Researcher: The surface our antibody Fv covers is a set of strands and adjoining loops, rich in charged and aromatic side chains, on a WYL domain-containing protein from Lahexavirus.

Target: MAYTVLDYTNYKGDRKKRAVIPLKVRFESNNEYHGASWILEAYDVNKRRVRSFDIKQIHNPEVLENIDFTK

Starting binder: VH: EVQLVESGGGLVQPGGSLRLSCAASGFTVSDYAMHWVRQAPGKGLEWVASILLSKGRTYYADSVKGRFTISADTSKNTAYLQMNSLRAEDTAVYYCARDGDGDYPDDIQFAYWGQGTLVTVSS VL: DIQMTQSPSSLSASVGDRVTITCRASQSVYYRLAWYQQKPGKAPKLLIYSADILQSGVPSRFSGSRSGTDFTLTISSLQPEDFATYYCQQYLNVPRTFGQGTKVEIK

Modelled complex:
Amino acid sequence: MAYTVLDYTNYKGDRKKRAVIPLKVRFESNNEYHGASWILEAYDVNKRRVRSFDIKQIHNPEVLENIDFTK
Amino acid sequence: EVQLVESGGGLVQPGGSLRLSCAASGFTVSDYAMHWVRQAPGKGLEWVASILLSKGRTYYADSVKGRFTISADTSKNTAYLQMNSLRAEDTAVYYCARDGDGDYPDDIQFAYWGQGTLVTVSS
Amino acid sequence: DIQMTQSPSSLSASVGDRVTITCRASQSVYYRLAWYQQKPGKAPKLLIYSADILQSGVPSRFSGSRSGTDFTLTISSLQPEDFATYYCQQYLNVPRTFGQGTKVEIK
């Protein structure tokens, strides 16, 4: 199973690399932590669950350029 | 150990003011969103206000906008709810709550709660 | 605002019964749904988050599930200490909203 490595800073400022399987992108609004932002839903391989990632907090967004989120 | 202790509740007349405090221990208040949730006698839970101090964000329920102000003081590790222009419908137990320990907002459920402090607005 | 509609408003059940409480969101909240237990005179206690993840220290007889905008809390074998009111809550958007509660009475 292929996974993507995100260089991601969480809401507490912790910057880590995370192995994920990208699932979809959607716009979310009015949340205390990210406010209005584009969100990547992805399966976090190490946490074994779907997580939400604020795309503004991904430092290597080029890893997502070849992924088709429309299906 | 995470602990939240509310104080400042009491009896107040309509139009009056109270300031609630939520003293926190076991974590730093600027690292997490802090919330106030209230429960009128015999009723359900209603979210009131939130602050995420590290991002400079505050949010209020429509029922309290313009009357209530949420704030936090990192030197005292305490969140506050300033309640002005109080009305009878503000009568409730007020709880302080903190989010869970997750890495991202999908773990922002109210994992920790204080004991609550009663505010009674009556003439 | 996202409304959470809980049913039933109350129920009575015997020790050992399987109890099911449902909660419907007025629009998608994805997995951002929590369940709380509240006993009289006490603060709410988190049971389930992310729709189906059991909070640490919560007995395994509690479970949660999601089907679209419909969410279910199940108590597989009701115990005397499970007498309480249960609330669902969405935490996708501000305002964070709760269901109106389900009172569980043991008989």

Modeller: Binder residues carry H: for heavy or L: for light, numbered sequentially along each chain; unprefixed residues are the target's. All structures and binding changes here are computed predictions, not measurements. Each step edits the template, the best design so far.

Researcher: L:Arg96 forms a salt bridge with Glu32. Does binding get worse or better with L:R96K?

Modeller: Worse, the prediction says. Lysine keeps the bridge, but H:Ser50 loses its hydrogen bond to Glu32. Arginine's broader head may position that glutamate better.

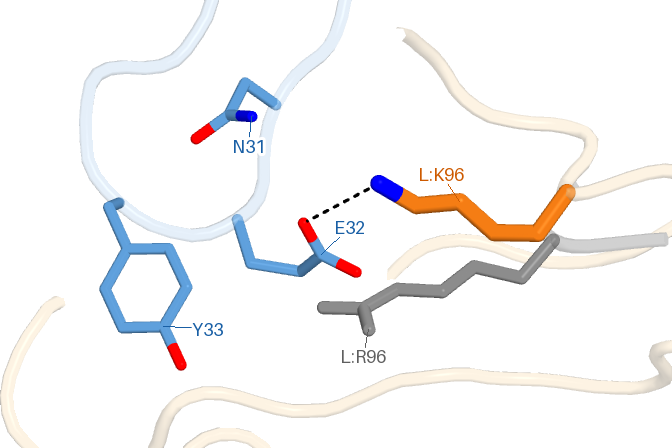
L:R96K beside Glu32, with the old side chain gray, the new one orange and target residues blue. In every panel, a dashed line is a polar contact in that particular model; the description keeps to bonds found in a majority of the models.

Researcher: H:Ala33 touches Tyr33 and hydrogen-bonds to it through its own backbone. Is H:A33P stronger or weaker?

Modeller: Weaker, as modelled. Proline contacts Tyr11 and Tyr33, but the hydrogen bond disappears, probably because proline has no backbone NH.

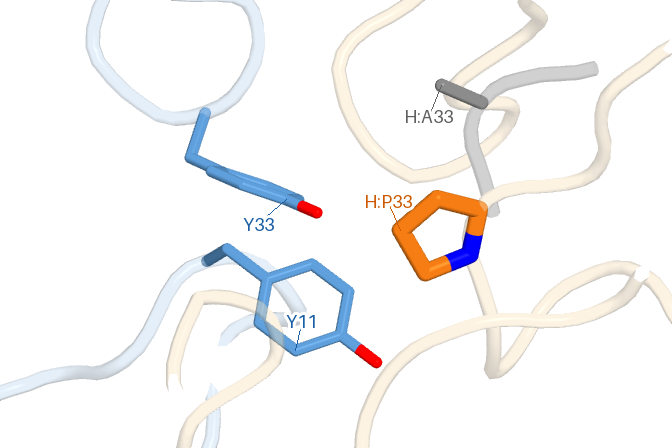
H:A33P with Tyr11 and Tyr33.

Researcher: H:Asp103 pairs with Arg18 and Lys47. Does H:D103G reduce binding?

Modeller: No, predicted binding increases, and the edit enters the template. Glycine makes a backbone-to-backbone hydrogen bond with Tyr11, and H:Tyr104 reaches Asn10. Its flexibility may let the loop settle closer, outweighing the lost salt bridges.

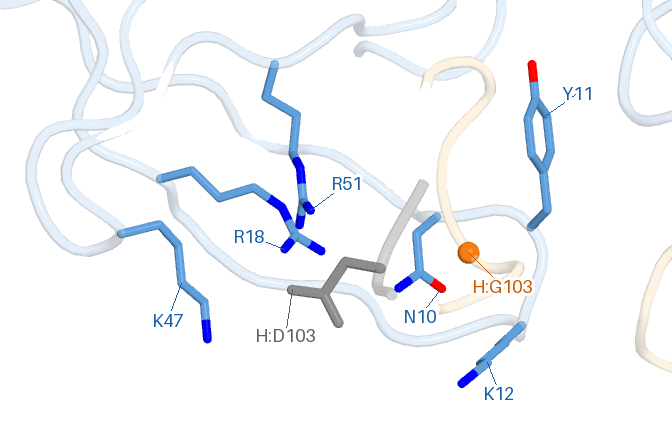
H:D103G with Tyr11, Arg18 and Lys47.

Researcher: L:Tyr30 rests against Arg26. True or false: L:Y30W would outperform the template.

Modeller: True, by prediction, so it is kept. Tryptophan lies against Lys24, Glu41 and Val50 and hydrogen-bonds to Glu41. The larger ring likely covers more of these strands while offering an NH to the acid.

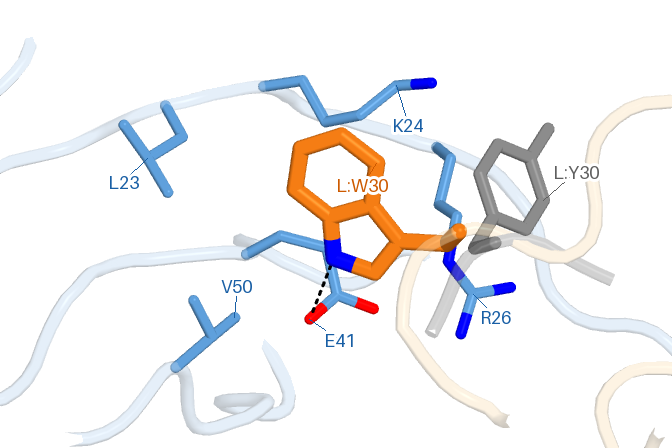
L:Y30W with Lys24, Arg26, Glu41 and Val50.

Researcher: L:Arg96 now bonds to the Asn30 backbone as well as Glu32. What consequence does L:R96Y have?

Modeller: Predicted binding becomes far weaker. No reliable bound arrangement emerges, so contacts cannot explain it, though losing the charge facing Glu32 is a plausible cause.

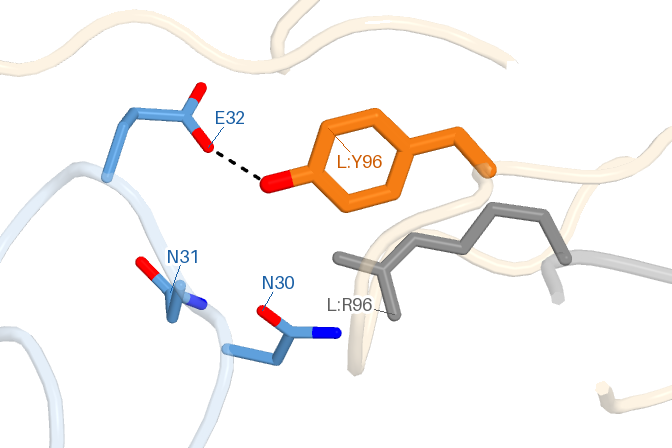
L:R96Y with Asn30, Asn31 and Glu32.

Researcher: L:Arg32 pairs with Glu28 and hydrogen-bonds to Ser52, but sits near the similarly charged Arg26. Is binding worse or better with L:R32Y?

Modeller: Far worse in the model. Tyrosine touches Ser52 and keeps that hydrogen bond, but the Glu28 bridge goes. That pairing apparently outweighs any repulsion from Arg26.

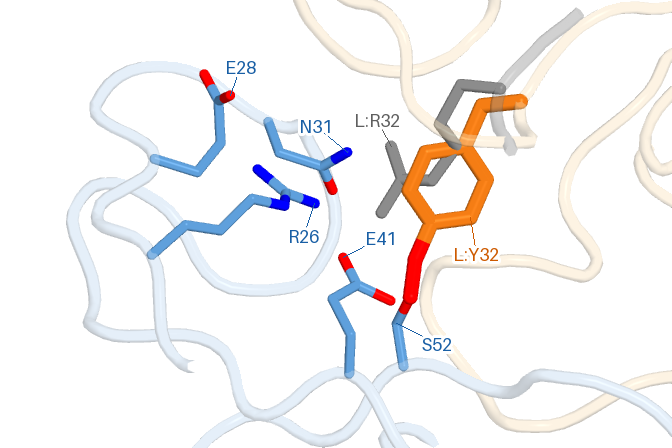
L:R32Y with Arg26, Glu28 and Ser52.

Researcher: H:Gly102 only grazes Lys12. Can you tell me how binding fares with H:G102D?

Modeller: It is expected to be far worse. Aspartate pairs with Arg49 and its backbone bonds to Lys47, but H:Pro105 leaves His34 and H:Asp106 loses its bond to Ser52. The new attraction may pull the loop out of place.

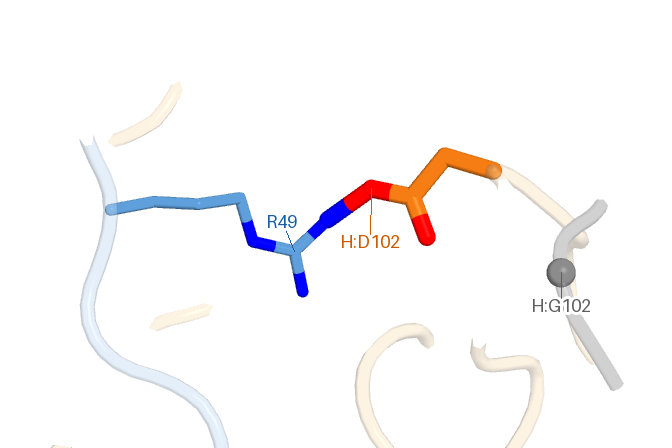
H:G102D near Arg49, with the old binder laid onto the new pose.

Researcher: H:Arg57 hydrogen-bonds to the backbone of Glu32 and Tyr33 and lies along Glu32, His34 and Gly35. Stronger or weaker with H:R57G?

Modeller: Far weaker, as computed. Glycine makes no lasting contact, and H:Ala33 and H:Leu52 slip off Glu32. The long arginine probably secures this whole target loop.

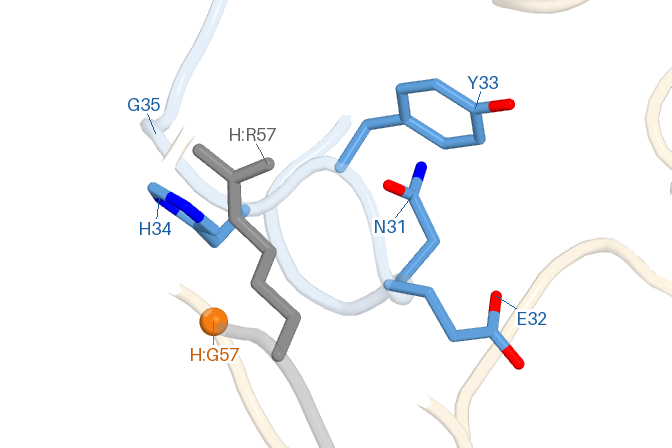
H:R57G with Glu32, Tyr33, His34 and Gly35.

Researcher: Does L:R32H, replacing the arginine that holds Glu28 and Ser52, reduce binding?

Modeller: Yes, predicted binding falls sharply. Histidine hydrogen-bonds to Glu41 and Ser52 but, being shorter and mostly neutral, leaves Glu28 without its bridge. As with tyrosine, hydrogen bonds seem a poor substitute.

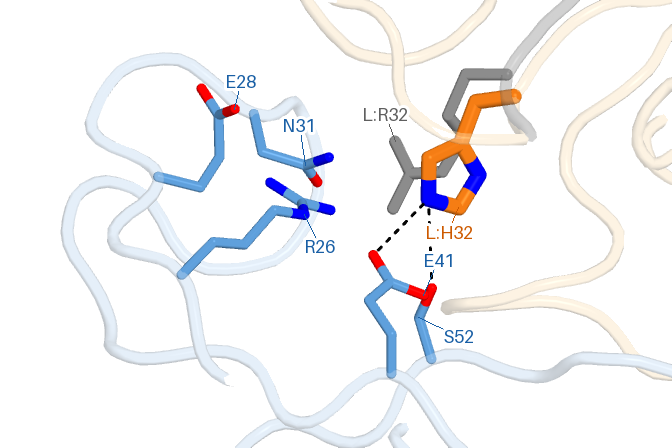
L:R32H with Glu28, Glu41 and Ser52.

Researcher: H:Asp106 sits against Arg51 and Ser52, forming a salt bridge with the first and bonding to the second's backbone. True or false: H:D106H would beat the template.

Modeller: False, it is predicted to fall far short. Histidine keeps the Ser52 contacts but loses Arg51, suggesting that the negative charge matters.

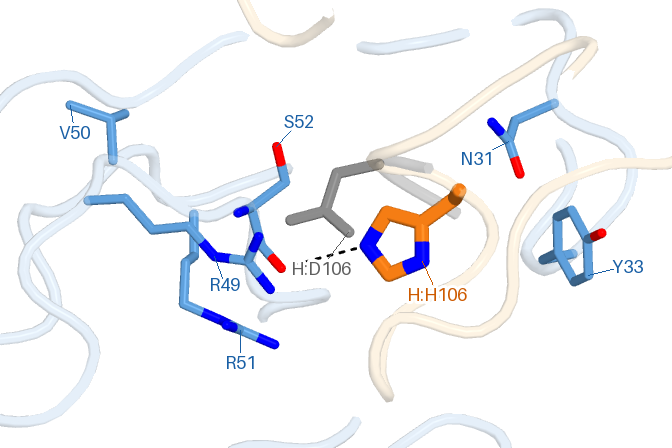
H:D106H with Arg51 and Ser52.

Researcher: What follows from H:D106E, which lengthens that same partner of Arg51 and Ser52?

Modeller: Modelled binding becomes far weaker. Glutamate instead touches Tyr33 and hydrogen-bonds to His34. Charge alone seems insufficient: the extra methylene probably fits badly where aspartate sits.

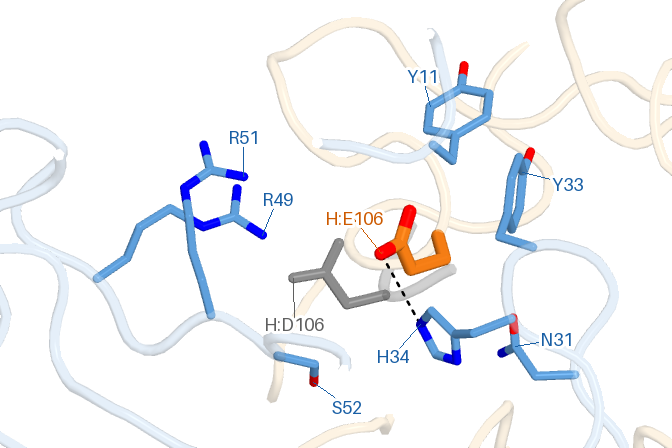
H:D106E with Tyr33, His34, Arg51 and Ser52.

Researcher: H:Asp107 forms a salt bridge with Arg49. Worse or better with H:D107Y?

Modeller: Far worse, by prediction. Tyrosine leans on Tyr33, while H:Pro105 loses Tyr11 and His34 and H:Asp106 loses its Ser52 bond. Trading charge for bulk likely unsettles the loop.

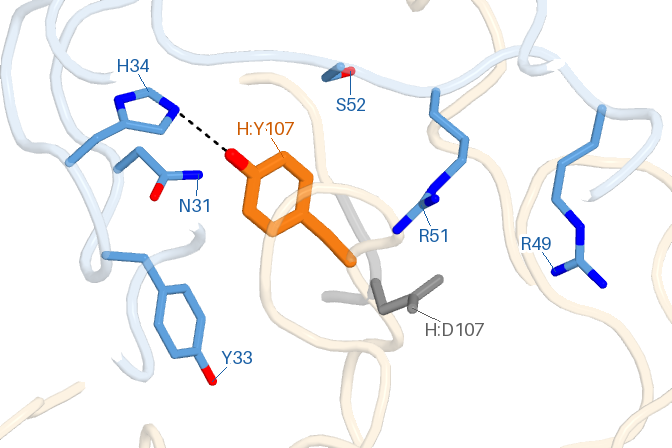
H:D107Y with Tyr33, His34 and Arg49.

Researcher: H:Ile108 presses against Tyr33. Does binding get worse or better with H:I108N?

Modeller: Better, the model predicts, and it joins the template. Asparagine only brushes Asn31 and Glu32. Elsewhere H:Asp101 gains a salt bridge with Lys12, though H:Asp99 comes near the like-charged Glu32. The benefit may be indirect; the contacts leave it unclear.

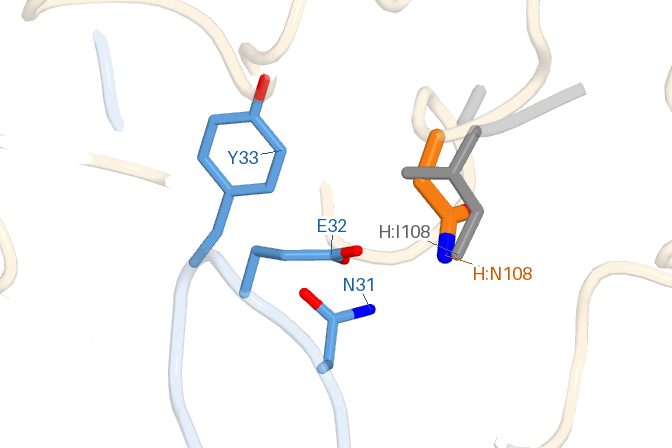
H:I108N with Asn31, Glu32 and Tyr33.

Researcher: H:Ala33 now touches Glu32 and Tyr33, with its backbone bond intact. Is H:A33S stronger or weaker?

Modeller: Neither; predicted binding is about equal, so alanine stays. Serine makes the same contacts, presumably because it is small and, unlike proline, retains the backbone NH.

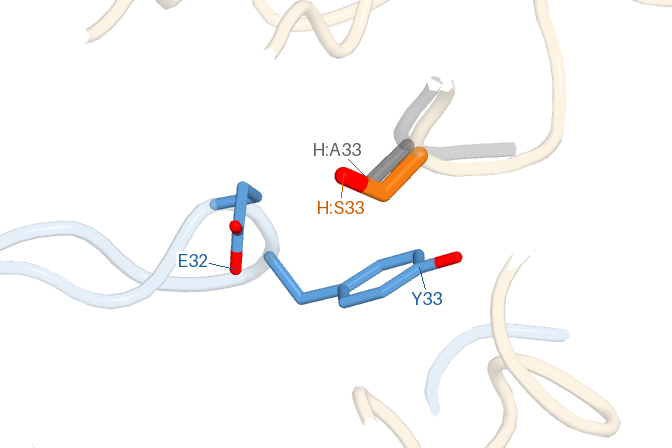
H:A33S with Glu32 and Tyr33.

Researcher: L:Tyr31 rests on Val50. Does L:Y31F reduce binding?

Modeller: No, computed binding holds, and the template is unchanged. Phenylalanine meets Val50 too, so the hydroxyl appears dispensable.

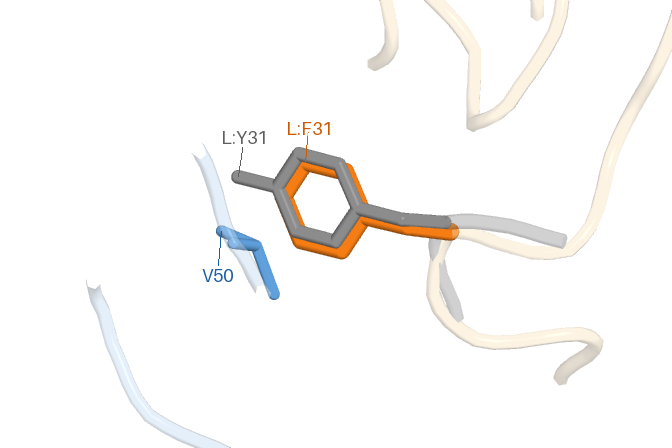
L:Y31F with Val50.

Researcher: H:Asp106 now pairs with both Arg49 and Arg51 while holding Ser52. True or false: H:D106Q would outperform the template.

Modeller: False, it is expected to underperform. Glutamine still touches Arg51 and Ser52 and bonds to the Ser52 backbone, but forms neither salt bridge. Together, the replacements here suggest a need for a short acid.

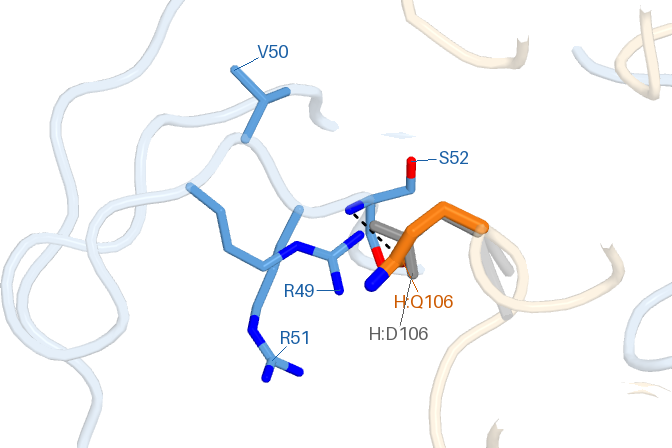
H:D106Q with Arg49, Arg51 and Ser52.

Researcher: H:Tyr104 nestles among Tyr8, Asn10, Arg18, Arg51 and Phe53, hydrogen-bonding to Arg18. What does H:Y104R do?

Modeller: Predicted binding weakens. Of that packing, arginine keeps only Arg51, and it brings positive charge close to Arg18 and Arg51. Repulsion and the missing ring probably both contribute.

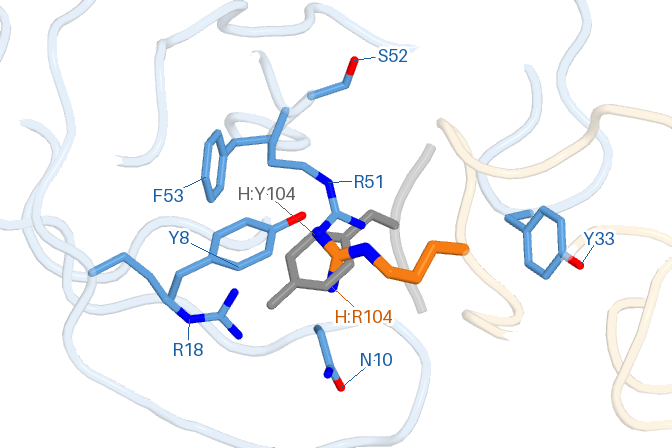
H:Y104R with Tyr8, Arg18, Arg51 and Phe53.

Researcher: Is binding worse or better with H:Y104W, replacing the same tyrosine between the target's rings and arginines?

Modeller: Neither; it is modelled as about unchanged, so tyrosine stays. Tryptophan touches the same residues without the Arg18 hydrogen bond, suggesting that aromatic packing matters most here.

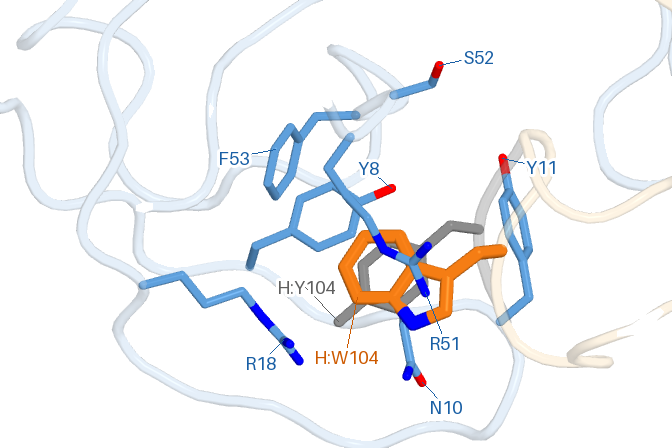
H:Y104W with Tyr8, Asn10, Arg18, Arg51 and Phe53.

Researcher: Which design is best overall?

Modeller: The one carrying H:D103G/H:I108N/L:Y30W. It is predicted to bind far better than the start, with a confidently modelled interface.

Final binder: VH: EVQLVESGGGLVQPGGSLRLSCAASGFTVSDYAMHWVRQAPGKGLEWVASILLSKGRTYYADSVKGRFTISADTSKNTAYLQMNSLRAEDTAVYYCARDGDGGYPDDNQFAYWGQGTLVTVSS VL: DIQMTQSPSSLSASVGDRVTITCRASQSVWYRLAWYQQKPGKAPKLLIYSADILQSGVPSRFSGSRSGTDFTLTISSLQPEDFATYYCQQYLNVPRTFGQGTKVEIK

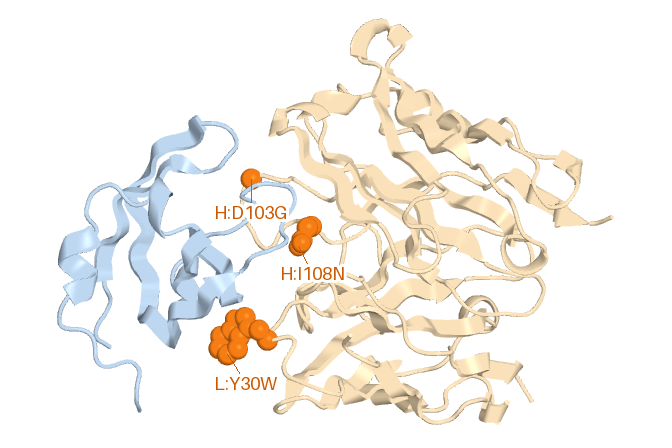
The whole final complex, target pale blue and binder pale orange, with side chains that differ from the start as orange spheres.

Researcher: What does this target want from a binder?

Modeller: The predictions favor charges matched locally: L:Arg96 at Glu32, L:Arg32 at Glu28, and H:Asp106 and H:Asp107 at the Arg49 and Arg51 patch, with H:Arg57 lying along the Glu32 loop. They favor aromatics over the strands, namely L:Trp30 and either tyrosine or tryptophan at H:104. They also prefer glycine at H:102 and H:103, asparagine over isoleucine at H:108, and a small residue with a backbone NH at H:33.

They argue against removing those charged anchors, putting proline at H:33 or placing positive charge at H:104. Even swaps that preserve charge fare worse at L:96 and H:106, so a side chain's reach and shape appear to matter along with its charge.